The target was a cyclic nucleotide-binding protein from the Erythrobacter/Porphyrobacter group.

Target sequence: MPLDEHDRAALSSLETGPVCARDARTDIAREGENPTVIRLLISGWACRYKDLPDGRRQIVGFFLPGDFCDLNIYILSELDHSIGALTAVRFYEIQPHQFHEVIDERPHLLRALLWHEMVSAGIQREWLLSIGQRSPLERLAHLFVELYYRLKAVGLATGLGFDLPITQNHLAEANGLSLVHLNRTLQEMRREELIELSDRQLRIVDLDRLKRVAMFNNNYLHFNR

Starting nanobody, numbered sequentially along the chain: EVQLVESGGGLVEAGGSLRLSCVASGLTVDNHNMAWFRQVPGQEREFVSHIYAANDETYYADSVKGRFTISRDNAKNAMYLQMNELKPDDTAVYYCAAGSFLFFPLRDGGNYPFWGQGTQVTVSS

Computed backbone of the complex, before any changes:
Amino acid sequence: MPLDEHDRAALSSLETGPVCARDARTDIAREGENPTVIRLLISGWACRYKDLPDGRRQIVGFFLPGDFCDLNIYILSELDHSIGALTAVRFYEIQPHQFHEVIDERPHLLRALLWHEMVSAGIQREWLLSIGQRSPLERLAHLFVELYYRLKAVGLATGLGFDLPITQNHLAEANGLSLVHLNRTLQEMRREELIELSDRQLRIVDLDRLKRVAMFNNNYLHFNR
Amino acid sequence: EVQLVESGGGLVEAGGSLRLSCVASGLTVDNHNMAWFRQVPGQEREFVSHIYAANDETYYADSVKGRFTISRDNAKNAMYLQMNELKPDDTAVYYCAAGSFLFFPLRDGGNYPFWGQGTQVTVSS
Repeated sequence: MPLDEHDRAALSSLETGPVCARDARTDIAREGENPTVIRLLISGWACRYKDLPDGRRQIVGFFLPGDFCDLNIYILSELDHSIGALTAVRFYEIQPHQFHEVIDERPHLLRALLWHEMVSAGIQREWLLSIGQRSPLERLAHLFVELYYRLKAVGLATGLGFDLPITQNHLAEANGLSLVHLNRTLQEMRREELIELSDRQLRIVDLDRLKRVAMFNNNYLHFNR
Repeated sequence: EVQLVESGGGLVEAGGSLRLSCVASGLTVDNHNMAWFRQVPGQEREFVSHIYAANDETYYADSVKGRFTISRDNAKNAMYLQMNELKPDDTAVYYCAAGSFLFFPLRDGGNYPFWGQGTQVTVSS
């Protein structure tokens, strides 16, 4: 949904406050905390995750530059998940009262934020489908196509290539795989010439072929609107 | 309040060089997508170049690639456009713009909420 110049300027005013940095592999916020700020990611990758009591971890979503990490606090008071920095990150910290001042009297902005959250929920549903029904090869293929489209939409893909600055362990935790199984699957993808991956750079060799392997349908991403 | 102030425009012979400056206040150049646009009277604004804050990479319109270089100096909170091998077709008012992380593509001037007042560049034949 298009926003006029006044609505865009109002929303952009949230990006003039303090910037924070966190090192790779540190937490930004922990499950059970009462978060006091909304965070807009400037650079680097972060994630939403949950741990089981025995230490097993599931990454349930990635945050990329331009994502709000914590819109839940706009309405909800306690985190039901943790937010972690996967790489070194920078983000704006936005006070909830500032967010309310910009949003509450501007229904077009509220609808745009709702749109963003609906797309985020759709991505999470697709991850659920993938973990529940796709094979390891199909899951990784699907994730890489999804990341390609998401990164392209924010100008972080060149041709069919993009930075993949996260570890194999992060990929395993996102795909519900052991590290051994993830590594084996990546080796299979390279042998089949589906991807090239070196020096934290991923290139999709043939997008249509990778999409067919993934059984990819882009209807949930909504990028052409 | 955000202000962007351009300087460095002027008259130059074809083949010459100019360096434009944009000094920002109310925002940090390092933390924003920054861009140069240009406009000939009666025409729409044209994308020239931008720096993407998320990866610190620079991007150029095909018409200026290889001749223009965008850069920034975080200590001075400034952005620059070095313009070499200038052509009469480069004659325009050049604008500094600062964008949001929320609006894409960055080549679209409508996605930049903050603009300077512009500086005139005139290239004589």

All structures and binding effects described here came from computation, and none was measured.

The first design put glutamine in place of the binder's Asn55, in CDR2, and tyrosine in place of Phe104, in CDR3. It came out far behind the starting nanobody in the prediction. Asn55 had rested against the target's Leu156, and Phe104 against the nearby Val154. The edited nanobody could not be placed reliably on the target, so there were no new contacts to examine, and this design alone could not show which edit was responsible.

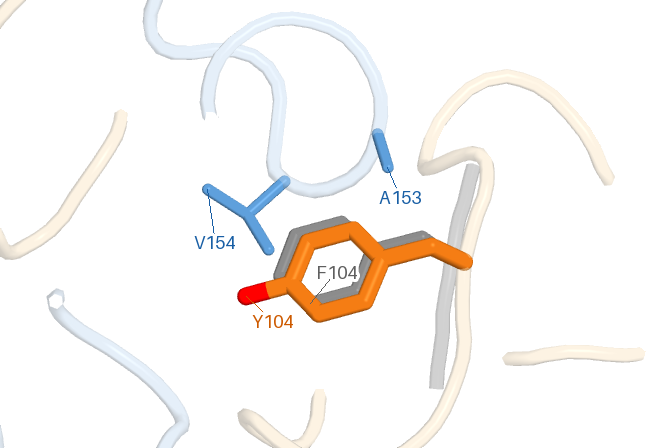
Tyrosine in place of Phe104 near the target's Ala153 and Val154, with the old side chain gray, the new one orange and target residues blue. Only one of the repeated predictions is pictured each time, with dashes for its possible hydrogen bonds; the text goes by what most predictions agree on, which may be fewer bonds.

The second design carried only glutamine in place of Asn55, and it was computed to be strongly unfavorable relative to the start. Again no dependable bound arrangement emerged. Glutamine keeps the amide of asparagine but holds it one carbon farther out, and that small difference sufficed without any edit at position 104. Asparagine often supports tight turns, so its role beside the target's Leu156 may have included shaping CDR2.

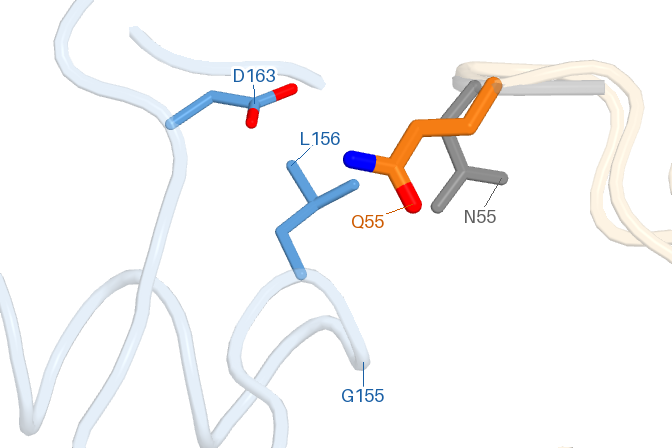
Glutamine in place of Asn55, with the target's Gly155, Leu156 and Asp163.

Glutamate in place of Gly110, in CDR3, came out about level with the starting nanobody in the prediction. Both residues hydrogen-bonded to the target's Arg8 through their backbone, which requires no particular side chain. The added negative charge formed no salt bridge with that arginine. Elsewhere, the binder's Asp30 lost its salt bridge to the target's Arg90, and its Ala54 lost contact with Leu156. The edit was not kept.

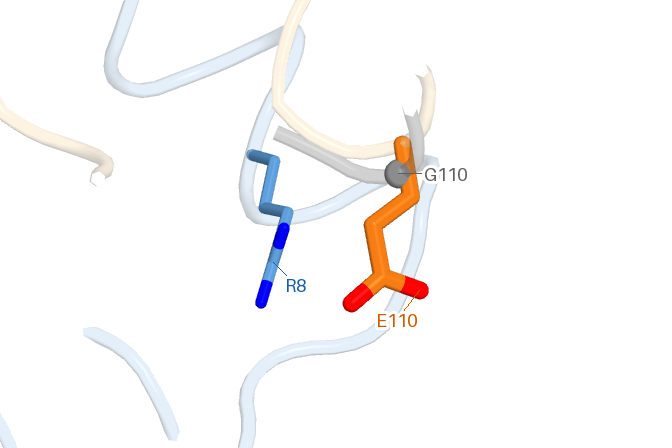
Glutamate in place of Gly110, beside the target's Arg8.

Isoleucine in place of Phe101, also in CDR3, was computed to be strongly favorable. The phenylalanine had lain against the target's Ile42 and Tyr92 while its backbone hydrogen-bonded to Glu15. Isoleucine preserved all of this and also reached Leu40, and the binder's Asn31 gained a packing contact with Tyr92. These target strand residues offer a hydrophobic surface, which a compact, branched side chain probably fitted more closely than a broad, flat ring. This became the best design so far, and Ile101 was carried forward.

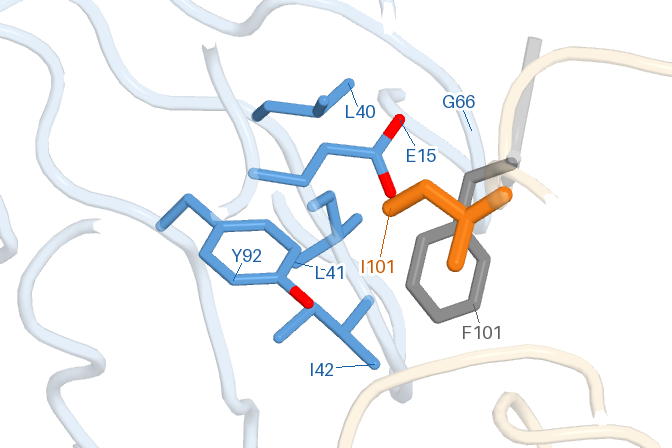
Isoleucine in place of Phe101, among the target's Glu15, Leu40, Ile42 and Tyr92.

With valine in place of Tyr52, in CDR2, and aspartate in place of Ser100, in CDR3, the next design fell far behind the best design so far in the prediction. Tyr52 had covered the target's Val154, Gly155 and Leu156 and hydrogen-bonded to the backbone of Val154, while Ser100 had hydrogen-bonded to Glu15. The new complex was too uncertain for its contacts to be read. Valine lacks the reach and hydroxyl of tyrosine, and aspartate would bring a negative charge close to a glutamate. Either could have been costly, and both edits were dropped.

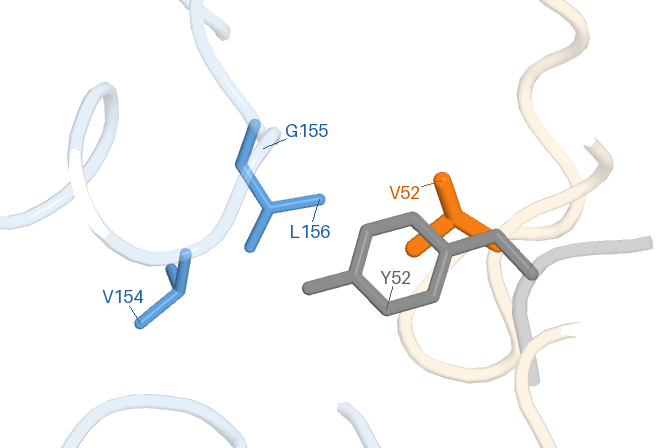
Valine in place of Tyr52, with the target's Val154, Gly155 and Leu156.

Lysine in place of Glu57, in CDR2, together with tyrosine in place of Phe104, came out ahead in the prediction. Glu57 had made no consistent contact with the target, whereas the lysine just grazed the target's Asp163. Reversing the charge near an acidic residue may have helped, although so marginal a contact was thin evidence. Tyr104 leaned on the target's Val154 as the phenylalanine had, which suggested that the extra hydroxyl was at least tolerated. Neither edit could be credited separately. Both joined Ile101 in the best design so far.

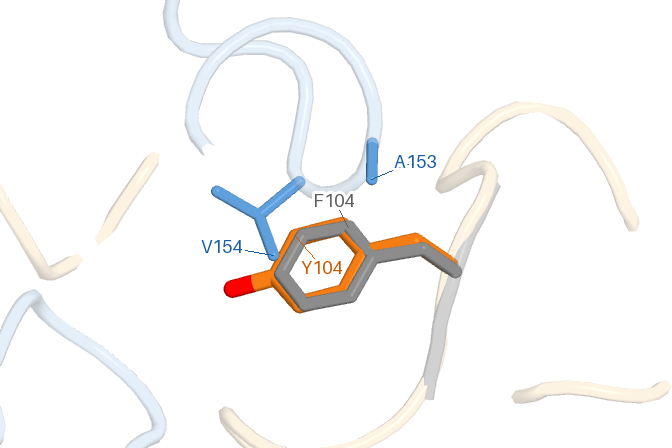
Tyrosine in place of Phe104, next to the target's Ala153 and Val154.

Tyrosine in place of Asn31, in CDR1, combined with serine in place of Ile101, was computed to be strongly unfavorable against that new standard. Asn31 had touched the target's Ile42 and Tyr92, hydrogen-bonded to Arg90 and made a backbone hydrogen bond with Tyr92. The tyrosine lay against Val19, Ile42 and Arg90 but made neither bond. Ser101 kept the backbone bond to the target's Glu15 and added a side-chain bond to it, yet gave up the packing against Leu40, Ile42 and Tyr92. The binder's Asp30 regained its salt bridge with Arg90. The new polar contacts apparently could not repay the lost hydrophobic cover and hydrogen bonds, though the share due to each edit was unknown.

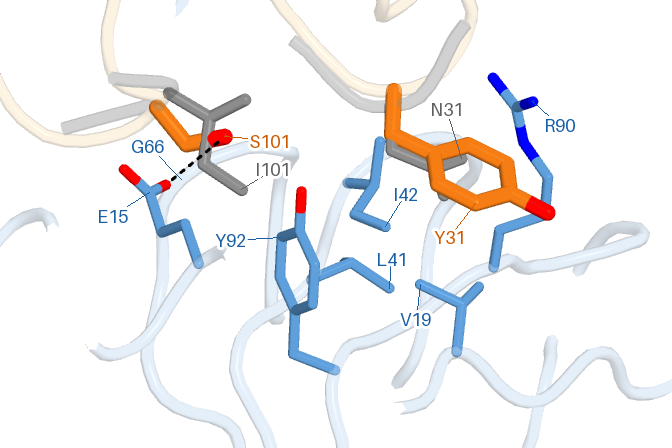
Serine in place of Ile101 and tyrosine in place of Asn31, with the target's Glu15, Val19, Ile42, Arg90 and Tyr92.

Two CDR3 edits, leucine in place of Phe103 and phenylalanine in place of Tyr112, were computed to be roughly neutral together. Phe103 had lain along a target helix, against Arg8 and Leu11, and the smaller leucine retained only the Arg8 contact. Neither residue at position 112 engaged the target consistently. Meanwhile the binder's Lys57 gained a hydrogen bond to the target's Thr158. A nonpolar residue without a ring thus seemed acceptable at position 103, at least in this pairing, but the best design so far stayed unchanged.

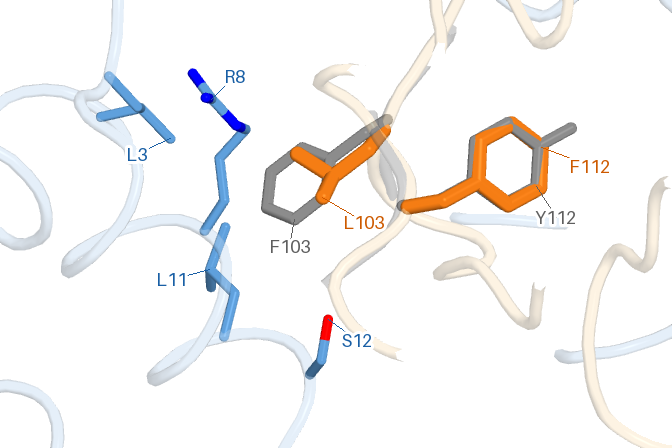
Leucine in place of Phe103 and phenylalanine in place of Tyr112, with the target's Arg8, Leu11 and Ser12.

Glutamine in place of Phe103, on its own, came out behind in the prediction. It still rested against the target's Arg8 and formed hydrogen bonds to that residue's backbone and to Ser12, but it did not reach Leu11. Leucine had also lost Leu11 without an evident penalty, so polarity was the likelier explanation. An amide must give up bonds to water when it enters an interface, and its new hydrogen bonds may have been worth less than burying a nonpolar group.

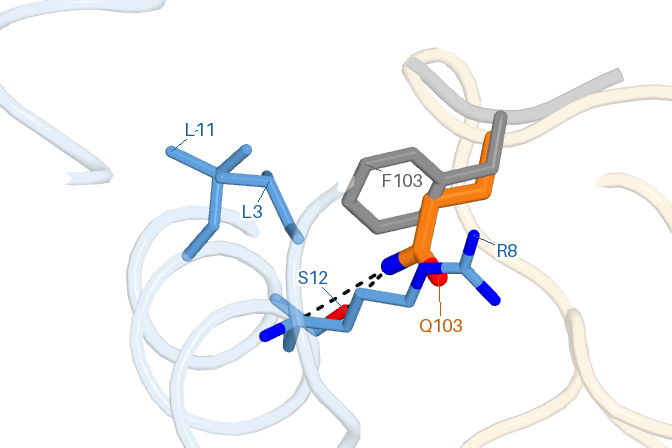
Glutamine in place of Phe103, near the target's Arg8, Leu11 and Ser12.

A design with tryptophan in place of Gly26, in CDR1, and phenylalanine in place of Asn111, in CDR3, was computed to be unfavorable. Gly26 had only brushed the target's Thr16, and the tryptophan found no lasting partner. Phe111 exchanged the asparagine's hydrogen bond to the target's Arg8 for a broad contact with Glu5, Arg8, Ala9 and Ser12. Other contacts shifted as well. The binder's Asp30 and Ser100 gained hydrogen bonds to Arg90 and Ser12, respectively, and its Leu102 reached Glu15, while its Asn31, His32 and Phe114 lost packing against Tyr92, Glu15 and Ser12, in that order. The ring may have been poorly suited to this largely polar helix surface, but the loss of a flexible glycine could also have contributed.

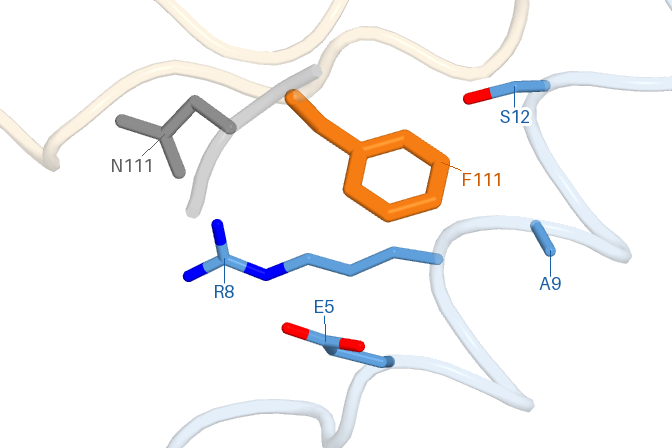
Phenylalanine in place of Asn111, with the target's Glu5, Arg8, Ala9 and Ser12.

Serine in place of Gly26, paired with arginine in place of Asn111, also fell behind the best design so far in the prediction. The serine skimmed the target's Thr16 much as glycine had. Arg111, however, put a positive charge near the target's Arg8, where asparagine had made a hydrogen bond. Repulsion was a plausible cause, although the edit at position 26 could not be excluded.

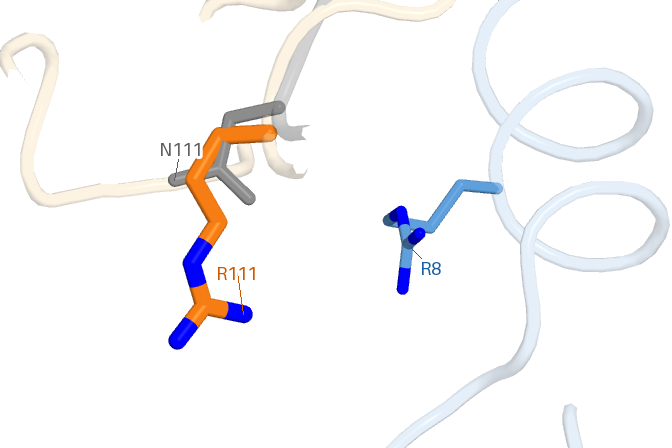
Arginine in place of Asn111, beside the target's Arg8.

Aspartate in place of Asn111, with no accompanying edit, was computed to be unfavorable. It formed a salt bridge with the target's Arg8, as the opposite charges would suggest, but the neighboring binder residue Gly110 lost its backbone hydrogen bond to the same arginine. An exposed salt bridge often yields little because both partners are already well solvated. Taken together, the designs at position 111 suggested that a small, neutral amide best let the loop hold Arg8 through both its side chain and the adjacent backbone.

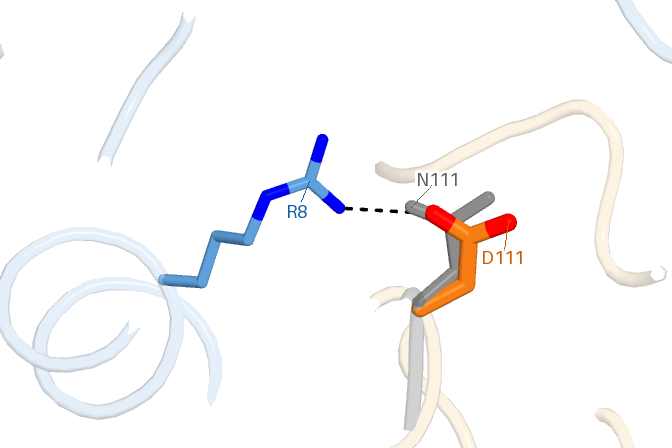
Aspartate in place of Asn111, next to the target's Arg8.

Phenylalanine in place of Ile101 restored the original residue and came out far behind in the prediction. The backbone bond to the target's Glu15 and the contacts with Ile42 and Tyr92 remained. The Leu40 contact disappeared, as did the packing of the binder's Asn31 against Tyr92. These were the very contacts that isoleucine had brought, so its predicted advantage held with Lys57 and Tyr104 present.

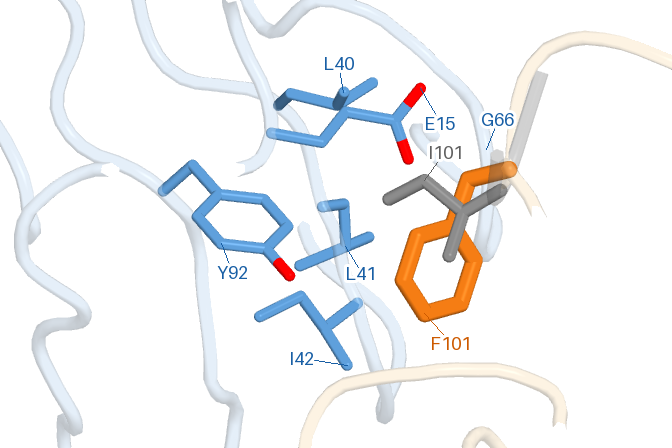
Phenylalanine in place of Ile101, among the target's Glu15, Leu40, Ile42 and Tyr92.

Isoleucine in place of Asn55 was computed to be strongly unfavorable. In the best design so far, Asn55 made only a glancing contact with the target's Leu156, and isoleucine settled against it more fully. The binder's Phe103 and Tyr104 also picked up contacts with Leu3 and Gly155, respectively. However, its His32 lost both packing and a hydrogen bond with Glu15, and its Ala53 lost a backbone hydrogen bond to Arg90. A closer local fit seemed to have disturbed the seating of the nanobody elsewhere. As with glutamine, the result suggested that the size or backbone preferences of asparagine mattered more than its direct contact.

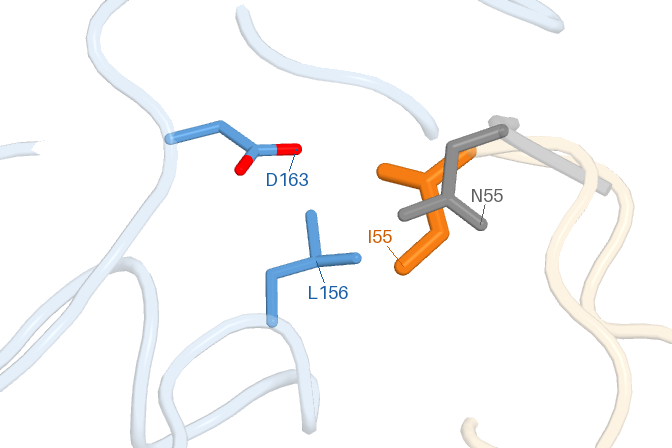
Isoleucine in place of Asn55, with the target's Leu156 and Asp163.

The best design overall carried lysine in place of Glu57, isoleucine in place of Phe101 and tyrosine in place of Phe104. It came out far ahead of the starting nanobody in the prediction, and its interface was modelled with moderate confidence.

Final sequence: EVQLVESGGGLVEAGGSLRLSCVASGLTVDNHNMAWFRQVPGQEREFVSHIYAANDKTYYADSVKGRFTISRDNAKNAMYLQMNELKPDDTAVYYCAAGSILFYPLRDGGNYPFWGQGTQVTVSS

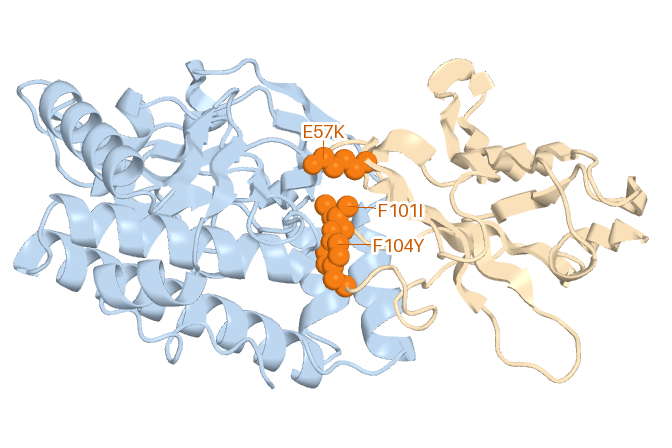
The whole final complex, with the target pale blue, the binder pale orange and the side chains that differ from the start as orange spheres.

For this target, the predictions favored a hydrophobic CDR3 core surrounded by neutral hydrogen-bonding groups. The clearest preference was for branched, aliphatic isoleucine at binder position 101, against the target's Leu40, Ile42 and Tyr92. Beside it, the binder's Leu102, which was never varied, covered Leu11, Leu40 and Phe68. Position 103 suited a nonpolar side chain against Arg8, and an aromatic residue at 104 covered Val154. Lysine at 57, near the target's Asp163, was favored jointly with Tyr104.

Around that core, the favored design kept the binder's Asn31, His32, Ala53 and Ser100 for hydrogen bonds to the target's Glu15, Arg90 and Tyr92. It also kept Tyr52 and Asn55 beside the loop bearing Leu156, and Asn111 with the backbone of Gly110 at Arg8. The predictions argued against phenylalanine at 101, glutamine at 103, glutamine or isoleucine at 55 and aspartate at 111. From paired edits only, they also cautioned against serine at 101, tyrosine at 31, valine at 52, aspartate at 100, and phenylalanine or arginine at 111. Added contacts were generally not favored when they came at the expense of existing hydrogen bonds or hydrophobic packing.